Nanobody variants against an ABM domain-containing protein

The target was an ABM domain-containing protein: MIMRIFQVVTRPGKEEEFAEFFHTIAIPLLRRTEGIVEVLPGAARPESPREFSVVMVWRDLASLKAFADEDYTRPHVDPAEEDLVESRLIRHYELVEGGIIRR

The starting nanobody, numbered sequentially along its chain: DVQLVESGGGLVQAGGSLRLSCAASGFTFSAYFMYWGRQAPGKGREWVSGINDDDGSAAYASSVKGRFTISRDNAKNTLYLQMNNLKPEDTALYYCARVDLPGIAVGGKPIYHWGQGTQVTVSS

Backbone model:
């Protein structure tokens, strides 16, 4: 399985608008996307108020490509993002099983 | 197939109100998040508002928040945009869209199905 980390730094003053979209639209759609296994969304904390992240686990590369495109390592630019987002980070890893503690 | 037909546009004076409708067919409307977008003359398409399919929660562009209200009626397969306190800057062709994949906030490829649009003109 593939672990994908996506991080956003919002433009100054856009934190609330981004957070509203993140919680209301983006995460609910992601949770029902074909091929998603796990979603760990991270909203901003007071020490880093412009930073949001999503850790995703994808079943296979084919499902990840259907979500992110054939060139899945590059960010897509959505017209709605140009006003909200200053920078993006995308990273991929092979998931190492057995490290998750479920109590 | 997917069809989205916008209506309710027109000419209105600044400070006025309009209600846009988007009639949807060719898919299970209640299963999809929906957007409103707009395009002013000589400009690119701008996201205006979005609504989820679960509890009807909504998000708004800062330029319209507090003035515009998105809503949906799943029994009628219809999306609405109530626009109050209209300004000349709101003059645009308004589109609805079915959202298959958002691009923003989750690092995915944006996939939307847009309608043809309805013209809103706000005179000063």
């Amino acid at each position: 399985m593939i672990m994908r980390i996506f991080q956003v730094v919002t433009r100054p003053g856009k934190e609330e608008e981004f957070a509203e979209f993140f919680h209301t639209i983006a995460i609910p759609l992601l949770r029902r996307t074909e091929g998603i296994v796990e979603v760990l969304p991270g909203a901003a904390r007071p020490e880093s108020p412009r930073e949001f992240s999503v850790v995703m686990v994808w079943r296979d590369l084919a499902s990840l490509k259907a979500f992110a495109d054939e060139d899945y390592t590059r960010p897509h630019v959505d017209p709605a993002e140009e006003d909200l987002v200053e920078s993006r980070l995308i990273r991929h890893y092979e998931l190492v099983e057995g490290g998750i503690i479920r109590r | 197939d997917v069809q989205l037909v916008e209506s309710g546009g027109g000419l209105v004076q600044a400070g006025g109100s309009l209600r846009l409708s988007c009639a949807a067919s060719g898919f299970t409307f209640s299963a999809y998040f929906m957007y409103w977008g707009r395009q002013a003359p000589g400009k690119g398409r701008e996201w205006v508002s979005g609504i989820n399919d679960d509890d009807g929660s909504a998000a708004y562009a800062s330029s319209v928040k507090g003035r515009f209200t998105i809503s949906r009626d799943n029994a009628k397969n219809t999306l609405y945009l109530q626009m109050n306190n209209l300004k000349p800057e709101d003059t645009a062709l308004y589109y609805c869209a079915r959202v298959d994949l958002p691009g923003i906030a989750v690092g995915g490829k944006p996939i939307y199905h847009w309608g043809q649009g309805t013209q809103v003109t706000v005179s000063s």

None of these binders was made or tested, and all structures and binding effects were computed.

1. The first mutation was I104R, in the binder's CDR3 loop, where Ile104 lay against target Phe21, Glu81 and Leu84. Due to this mutation, the predicted interaction was reinforced, and the variant became the incumbent, the design to beat. Arg104 left Leu84 and formed a salt bridge with target Glu17, while the backbone hydrogen bond to Glu81 passed to binder Ala105. This partly acidic patch may have suited arginine better than isoleucine.

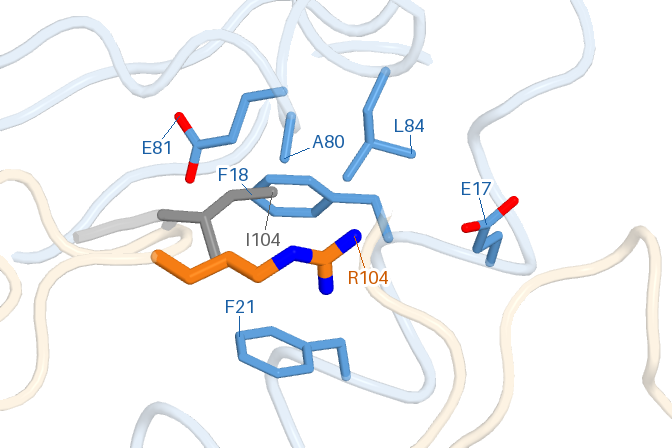
I104R near target Glu17, Phe21 and Glu81, with the old side chain gray, the new one orange and target residues blue. Only one of the repeated predictions is pictured each time, with dashes for its possible hydrogen bonds; the discussion ignores those that don't recur across predictions.

2. F33D replaced a CDR1 ring that rested on target Ile25, Pro28, Leu29 and Arg32. Were it adopted, the target was expected to be held more weakly, so the incumbent stayed. Asp33 made a salt bridge with Arg32, which probably could not repay the lost hydrophobic packing.

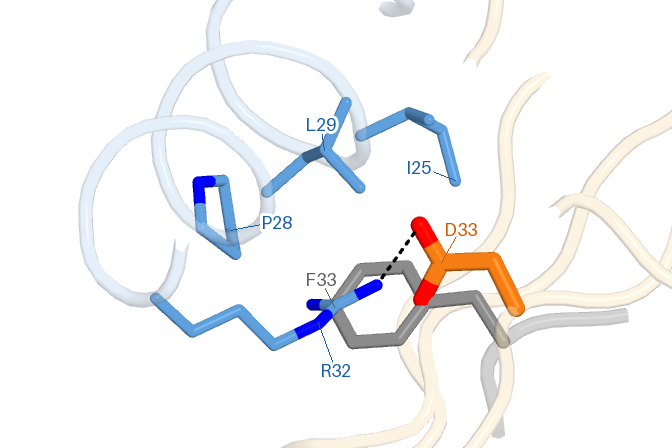
F33D beside target Ile25, Pro28, Leu29 and Arg32.

3. This step combined P102V, A105G and G108S. On the target, binder Pro102 touched Leu29 and Phe67, Ala105 touched Phe18, Phe21 and Glu81, and Gly108 grazed Phe67 and His76. With these modifications, predicted affinity fell sharply. Ser108 met target Phe67 and Ala68, but Val102 and Gly105 hardly reached the target, and binder Arg104 lost its salt bridge. The loop seemed to have shifted, with no single mutation clearly responsible.

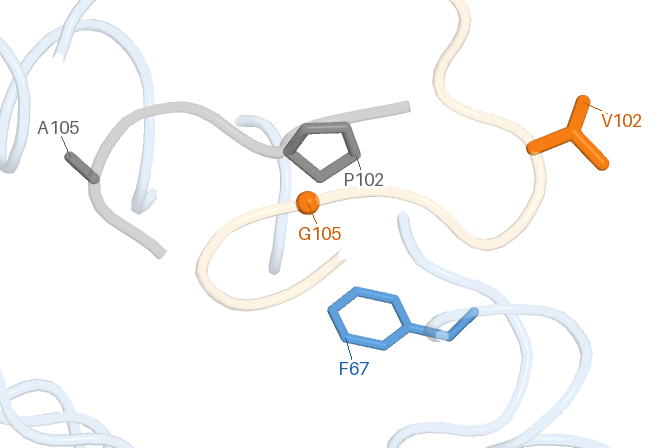
A105G and P102V near target Phe67, with the old binder laid onto the new pose.

4. G103K added a lysine where a CDR3 glycine just brushed target Glu81. The computed verdict: destabilizing for binding. Lys103 formed a salt bridge with target Asp78, but binder Val106 lost target Leu30. The loop may have needed glycine's flexibility to sit well.

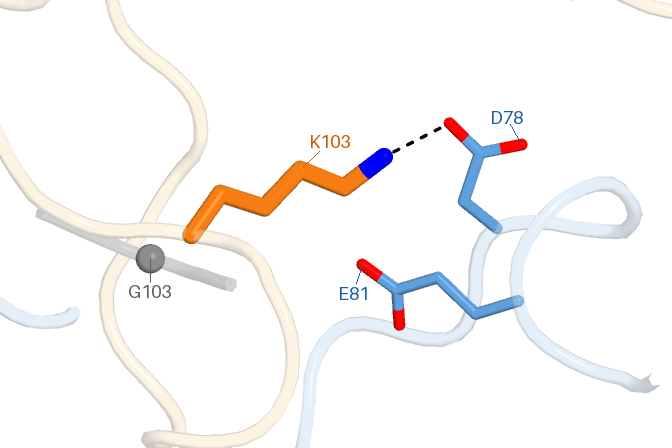
G103K beside target Asp78 and Glu81.

5. I51V, D54N and R104L came together. In CDR2, Ile51 skimmed target Ile25 and Asp54 had no lasting partner, while Arg104 in CDR3 engaged target Glu17, Phe21 and Glu81. Owing to the trio, the modelled interaction was undermined. Leu104 traded the salt bridge for target Leu84, recreating the original isoleucine's contacts. That was a plausible cause, though the CDR2 mutations were not tested separately.

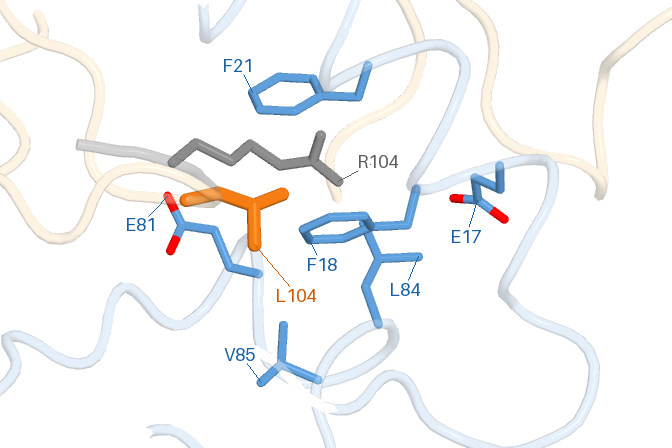
R104L among target Glu17, Phe21, Glu81 and Leu84.

6. R104L was next paired with V106L and G108S. Binder Arg104 and Gly108 had the contacts already described, and Val106 nestled against target Ala26, Leu30 and Phe67. Adopting the set was predicted to loosen the hold on the target. Leu104 again lacked the salt bridge, Leu106 kept only Ala26, and Ser108 leaned on Phe67. Any of the three could have contributed.

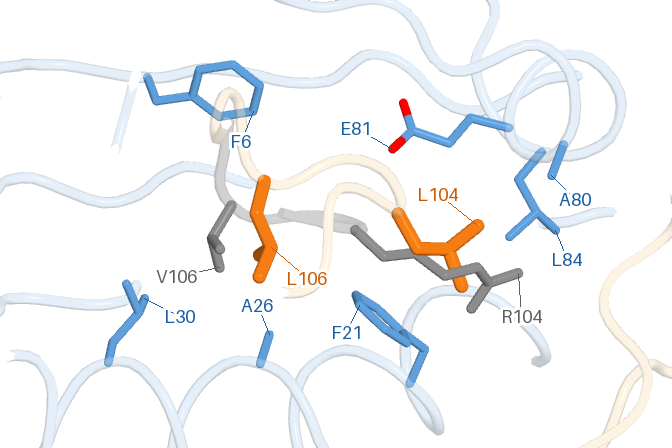
R104L and V106L with target Phe21, Ala26, Leu30 and Glu81.

7. A59Y enlarged a CDR2 alanine that sat against target Glu20. Through this one mutation, predicted affinity dropped steeply. Tyr59 also reached target Phe21 and Ile25, but binder Arg104 lost its bridge to target Glu17. The bulky ring probably disturbed how the surrounding surfaces fitted together.

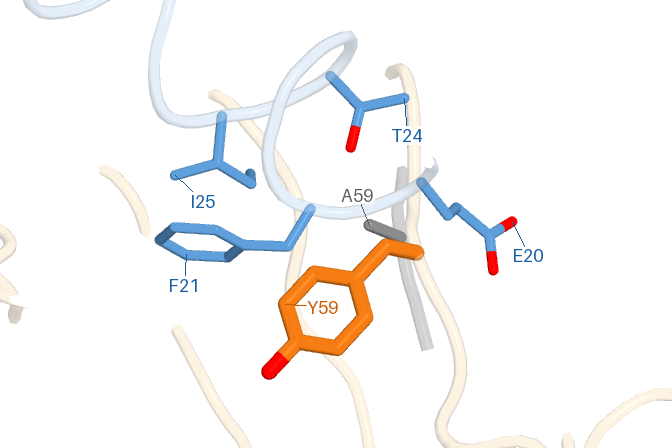
A59Y beside target Glu20, Phe21, Thr24 and Ile25.

8. G50E, R104N and G108E replaced the bridging arginine and two glycines, with binder Gly50 lightly touching target Ile25, and Gly108 target Phe67 and His76. The prediction: strongly destabilizing for binding. No reliable pose emerged, so contacts could not explain the result, although glutamates might be hard to fit where glycines had been.

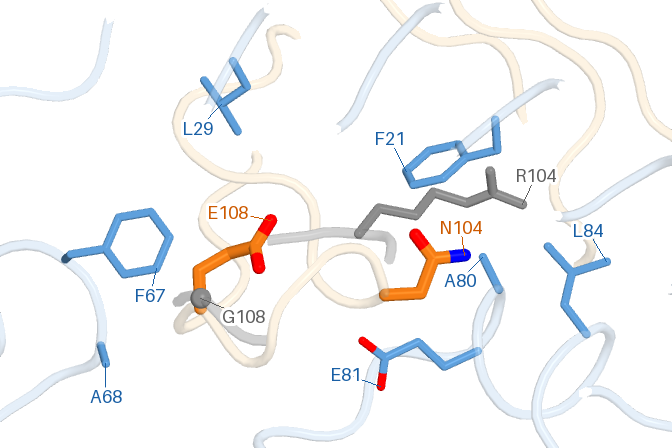
R104N and G108E with target Phe21, Phe67 and Glu81.

9. N52S, S57Y and G108A altered three marginal contacts: binder Asn52 with target Thr24, Ile25 and Pro28, Ser57 with Thr24, and Gly108 with Phe67 and His76. Due to these mutations, the predicted interaction was badly undermined. The binder could not be placed with confidence, leaving the cause unknown.

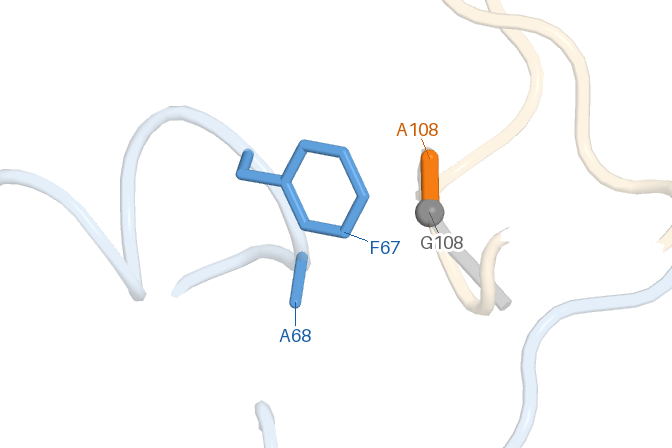
G108A beside target Phe67 and Ala68.

10. V106L was tried alone, lengthening the side chain that touched target Ala26, Leu30 and Phe67. With it, the target was expected to be held more tightly, and the variant became the incumbent. Leu106 contacted target Phe21 and Ala26, while binder Gly107 and Lys109 gained hydrogen bonds to the backbones of target His76 and Ala66, respectively. The benefit may have come from the loop settling differently.

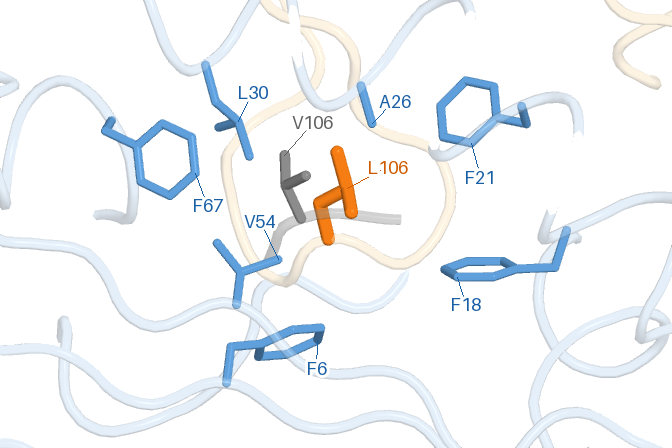
V106L among target Phe21, Ala26, Leu30 and Phe67.

11. F33D returned with L101T and R104I. Binder Phe33 covered the target helix from Ile25 to Arg32, Leu101 touched target Phe67, and Arg104 engaged target Glu17 and Phe21. So modified, the binder fell far behind in predicted affinity. Asp33 kept only a salt bridge to Arg32, Thr101 stayed on Phe67, and Ile104 moved to target Phe18, Glu81 and Val85. Earlier steps made both Asp33 and Ile104 likely contributors.

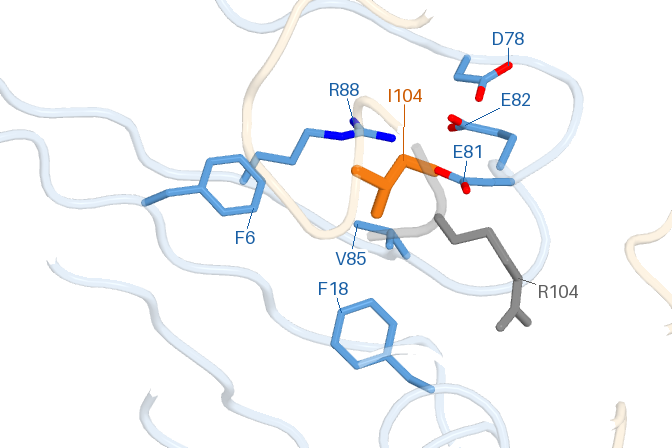
R104I near target Phe18, Glu81 and Val85, with the old binder laid onto the new pose.

12. L101Q, P102V and L106V all lay in CDR3, where Leu101 touched target Phe67, Pro102 target Leu29, and Leu106 target Phe21 and Ala26. The computed verdict was stabilizing, and this became the incumbent. Gln101 kept Phe67 and hydrogen-bonded to the target backbone at Ala66 and Phe67. Val102 spanned Phe21, Ala26 and Leu29, and Val106 recovered its earlier contacts. Added hydrogen bonds and broader packing probably helped, though neither was isolated.

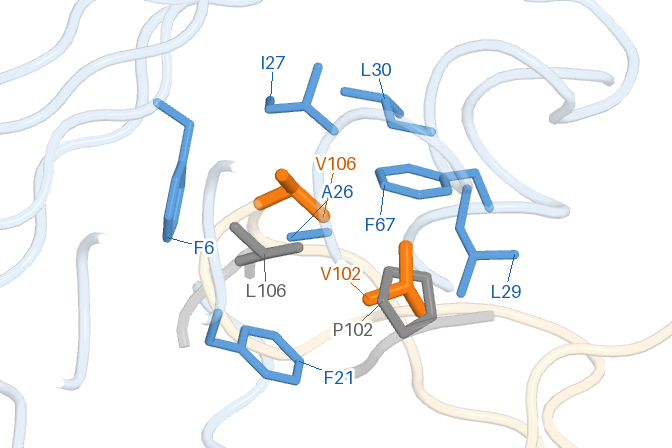
L106V and P102V among target Phe21, Ala26, Leu29 and Phe67.

13. P110F replaced a CDR3 proline resting on target His76. Had it been adopted, the predicted hold would have weakened. Phe110 added target Asp78 and binder Lys109 also gained contacts, so the interface offered no clear explanation. Proline's rigidity may have supported the loop.

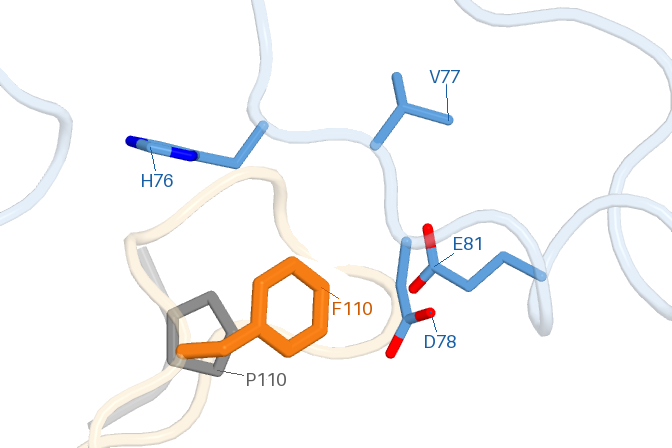
P110F beside target His76 and Asp78.

14. R104M removed the charge from a side chain that bridged to target Glu17 and lay on Phe21 and Glu81. Through this mutation, predicted affinity held roughly steady, and the incumbent remained. Met104 lost the bridge but added target Phe18, Leu84 and Val85, suggesting that wider packing could compensate.

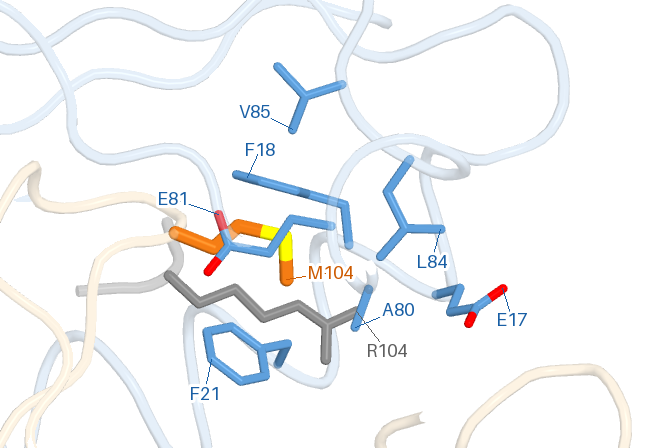
R104M among target Glu17, Phe18, Leu84 and Val85.

15. G50D, V102F and G107Y enlarged three binder residues. Gly50 grazed target Ile25, Val102 touched target Phe21, Ala26 and Leu29, and the Gly107 backbone hydrogen-bonded to target Arg4. The prediction: severely destabilizing. Crowding was plausible, but there was no trustworthy pose in which to check.

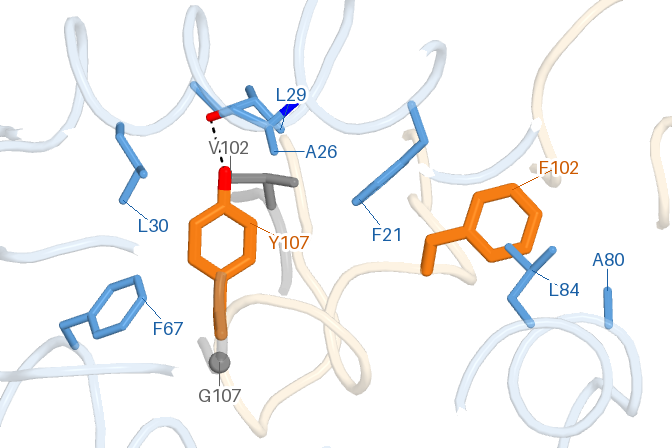
G107Y and V102F with target Phe21, Ala26, Leu29 and Phe67.

16. G107F changed only the glycine whose backbone bonded to target Arg4. Due to this mutation, the modelled interaction was greatly weakened. Phe107 kept that bond and reached target Phe22, Ala26, Leu30, Val54 and Phe67, but binder Tyr35 and Ala105 lost target Phe21, and binder Val102 lost Ala26. The ring apparently made room by displacing its neighbors.

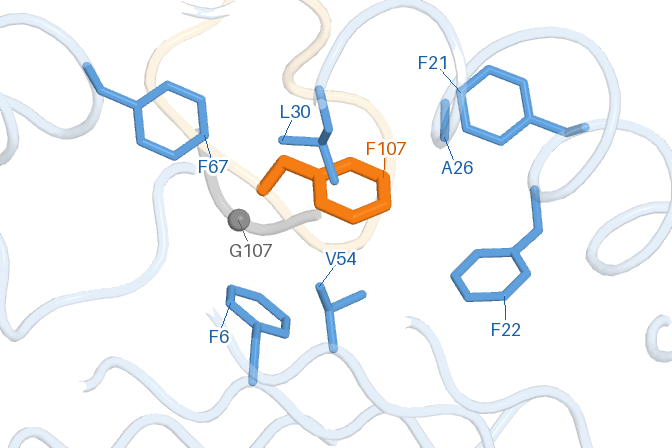
G107F among target Phe22, Ala26, Leu30, Val54 and Phe67.

17. R104T shortened the side chain that contacted target Glu17, Phe21 and Glu81. Were it adopted, the target was expected to be held about equally tightly, so arginine stayed. Thr104 hydrogen-bonded to Glu81 through both backbone and side chain, which perhaps offset the lost salt bridge.

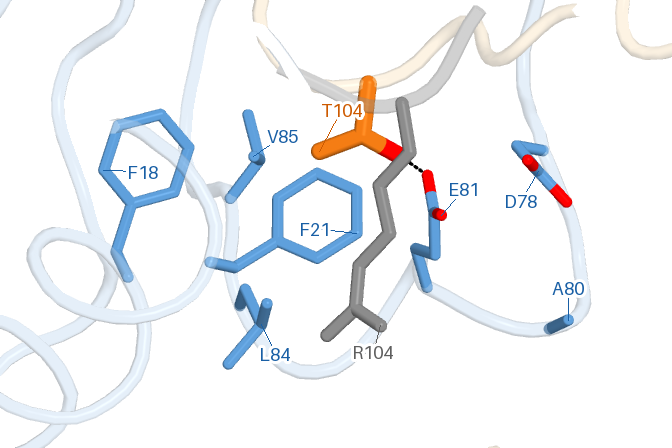
R104T near target Phe21 and Glu81.

18. A105G trimmed a residue that touched target Phe18 and Phe21 and bonded through its backbone to Glu81. With this modification, predicted affinity barely moved, and the incumbent stood. Gly105 kept only the hydrogen bond, and binder Val102 and Val106 lost some packing. The alanine's methyl group seemed dispensable here.

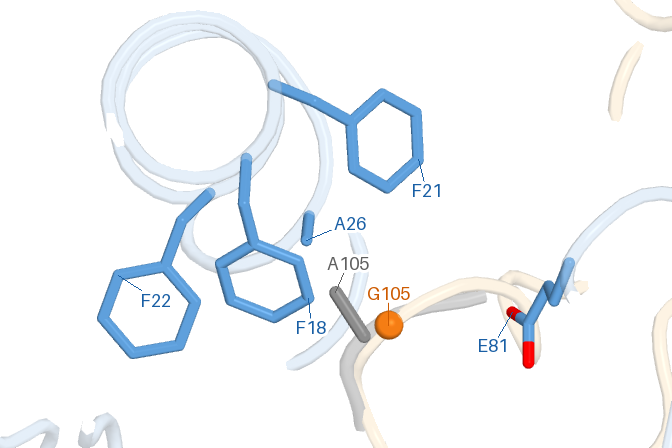
A105G beside target Phe18, Phe21 and Glu81.

The best design came from step 12. It differed from the start by L101Q, P102V and I104R, had a confidently modelled interface, and was predicted to bind far better.

Its sequence: DVQLVESGGGLVQAGGSLRLSCAASGFTFSAYFMYWGRQAPGKGREWVSGINDDDGSAAYASSVKGRFTISRDNAKNTLYLQMNNLKPEDTALYYCARVDQVGRAVGGKPIYHWGQGTQVTVSS

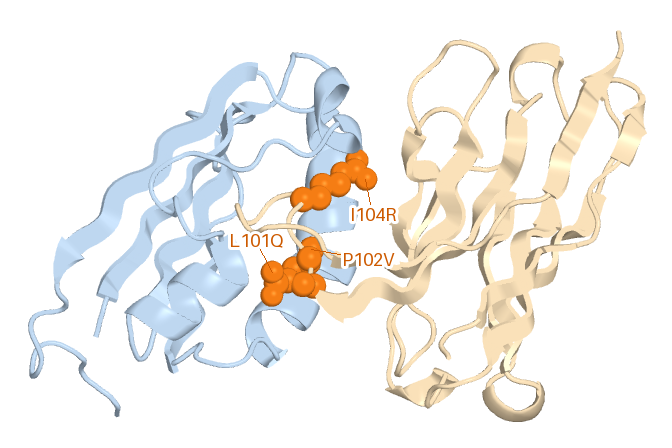
The final complex, with the target pale blue, the binder pale orange and side chains that differ from the start as orange spheres.

The predictions favored hydrophobic cover for the target's helical surface from Phe21 to Leu30 and nearby Phe67. The binder supplied it with an aromatic ring at 33, supported by Tyr35 and Trp47, and aliphatic side chains at 102 and 106. Glutamine at 101, introduced alongside Val102, added bonds to the target backbone. Around this core, binder Asp53, Ser62, Lys65 and Tyr112 paired with target Arg32, Glu17, Glu20 and Asp78, respectively, though none was varied. Binder position 104 accepted arginine, methionine or threonine about equally, while isoleucine fared worse than arginine.

The predictions also favored keeping binder positions 59, 103 and 107 small, retaining proline at 110, and avoiding aspartate at 33. At these sites, an extra salt bridge or a larger ring came with weaker predicted binding, usually alongside the loss of packing that was already in place.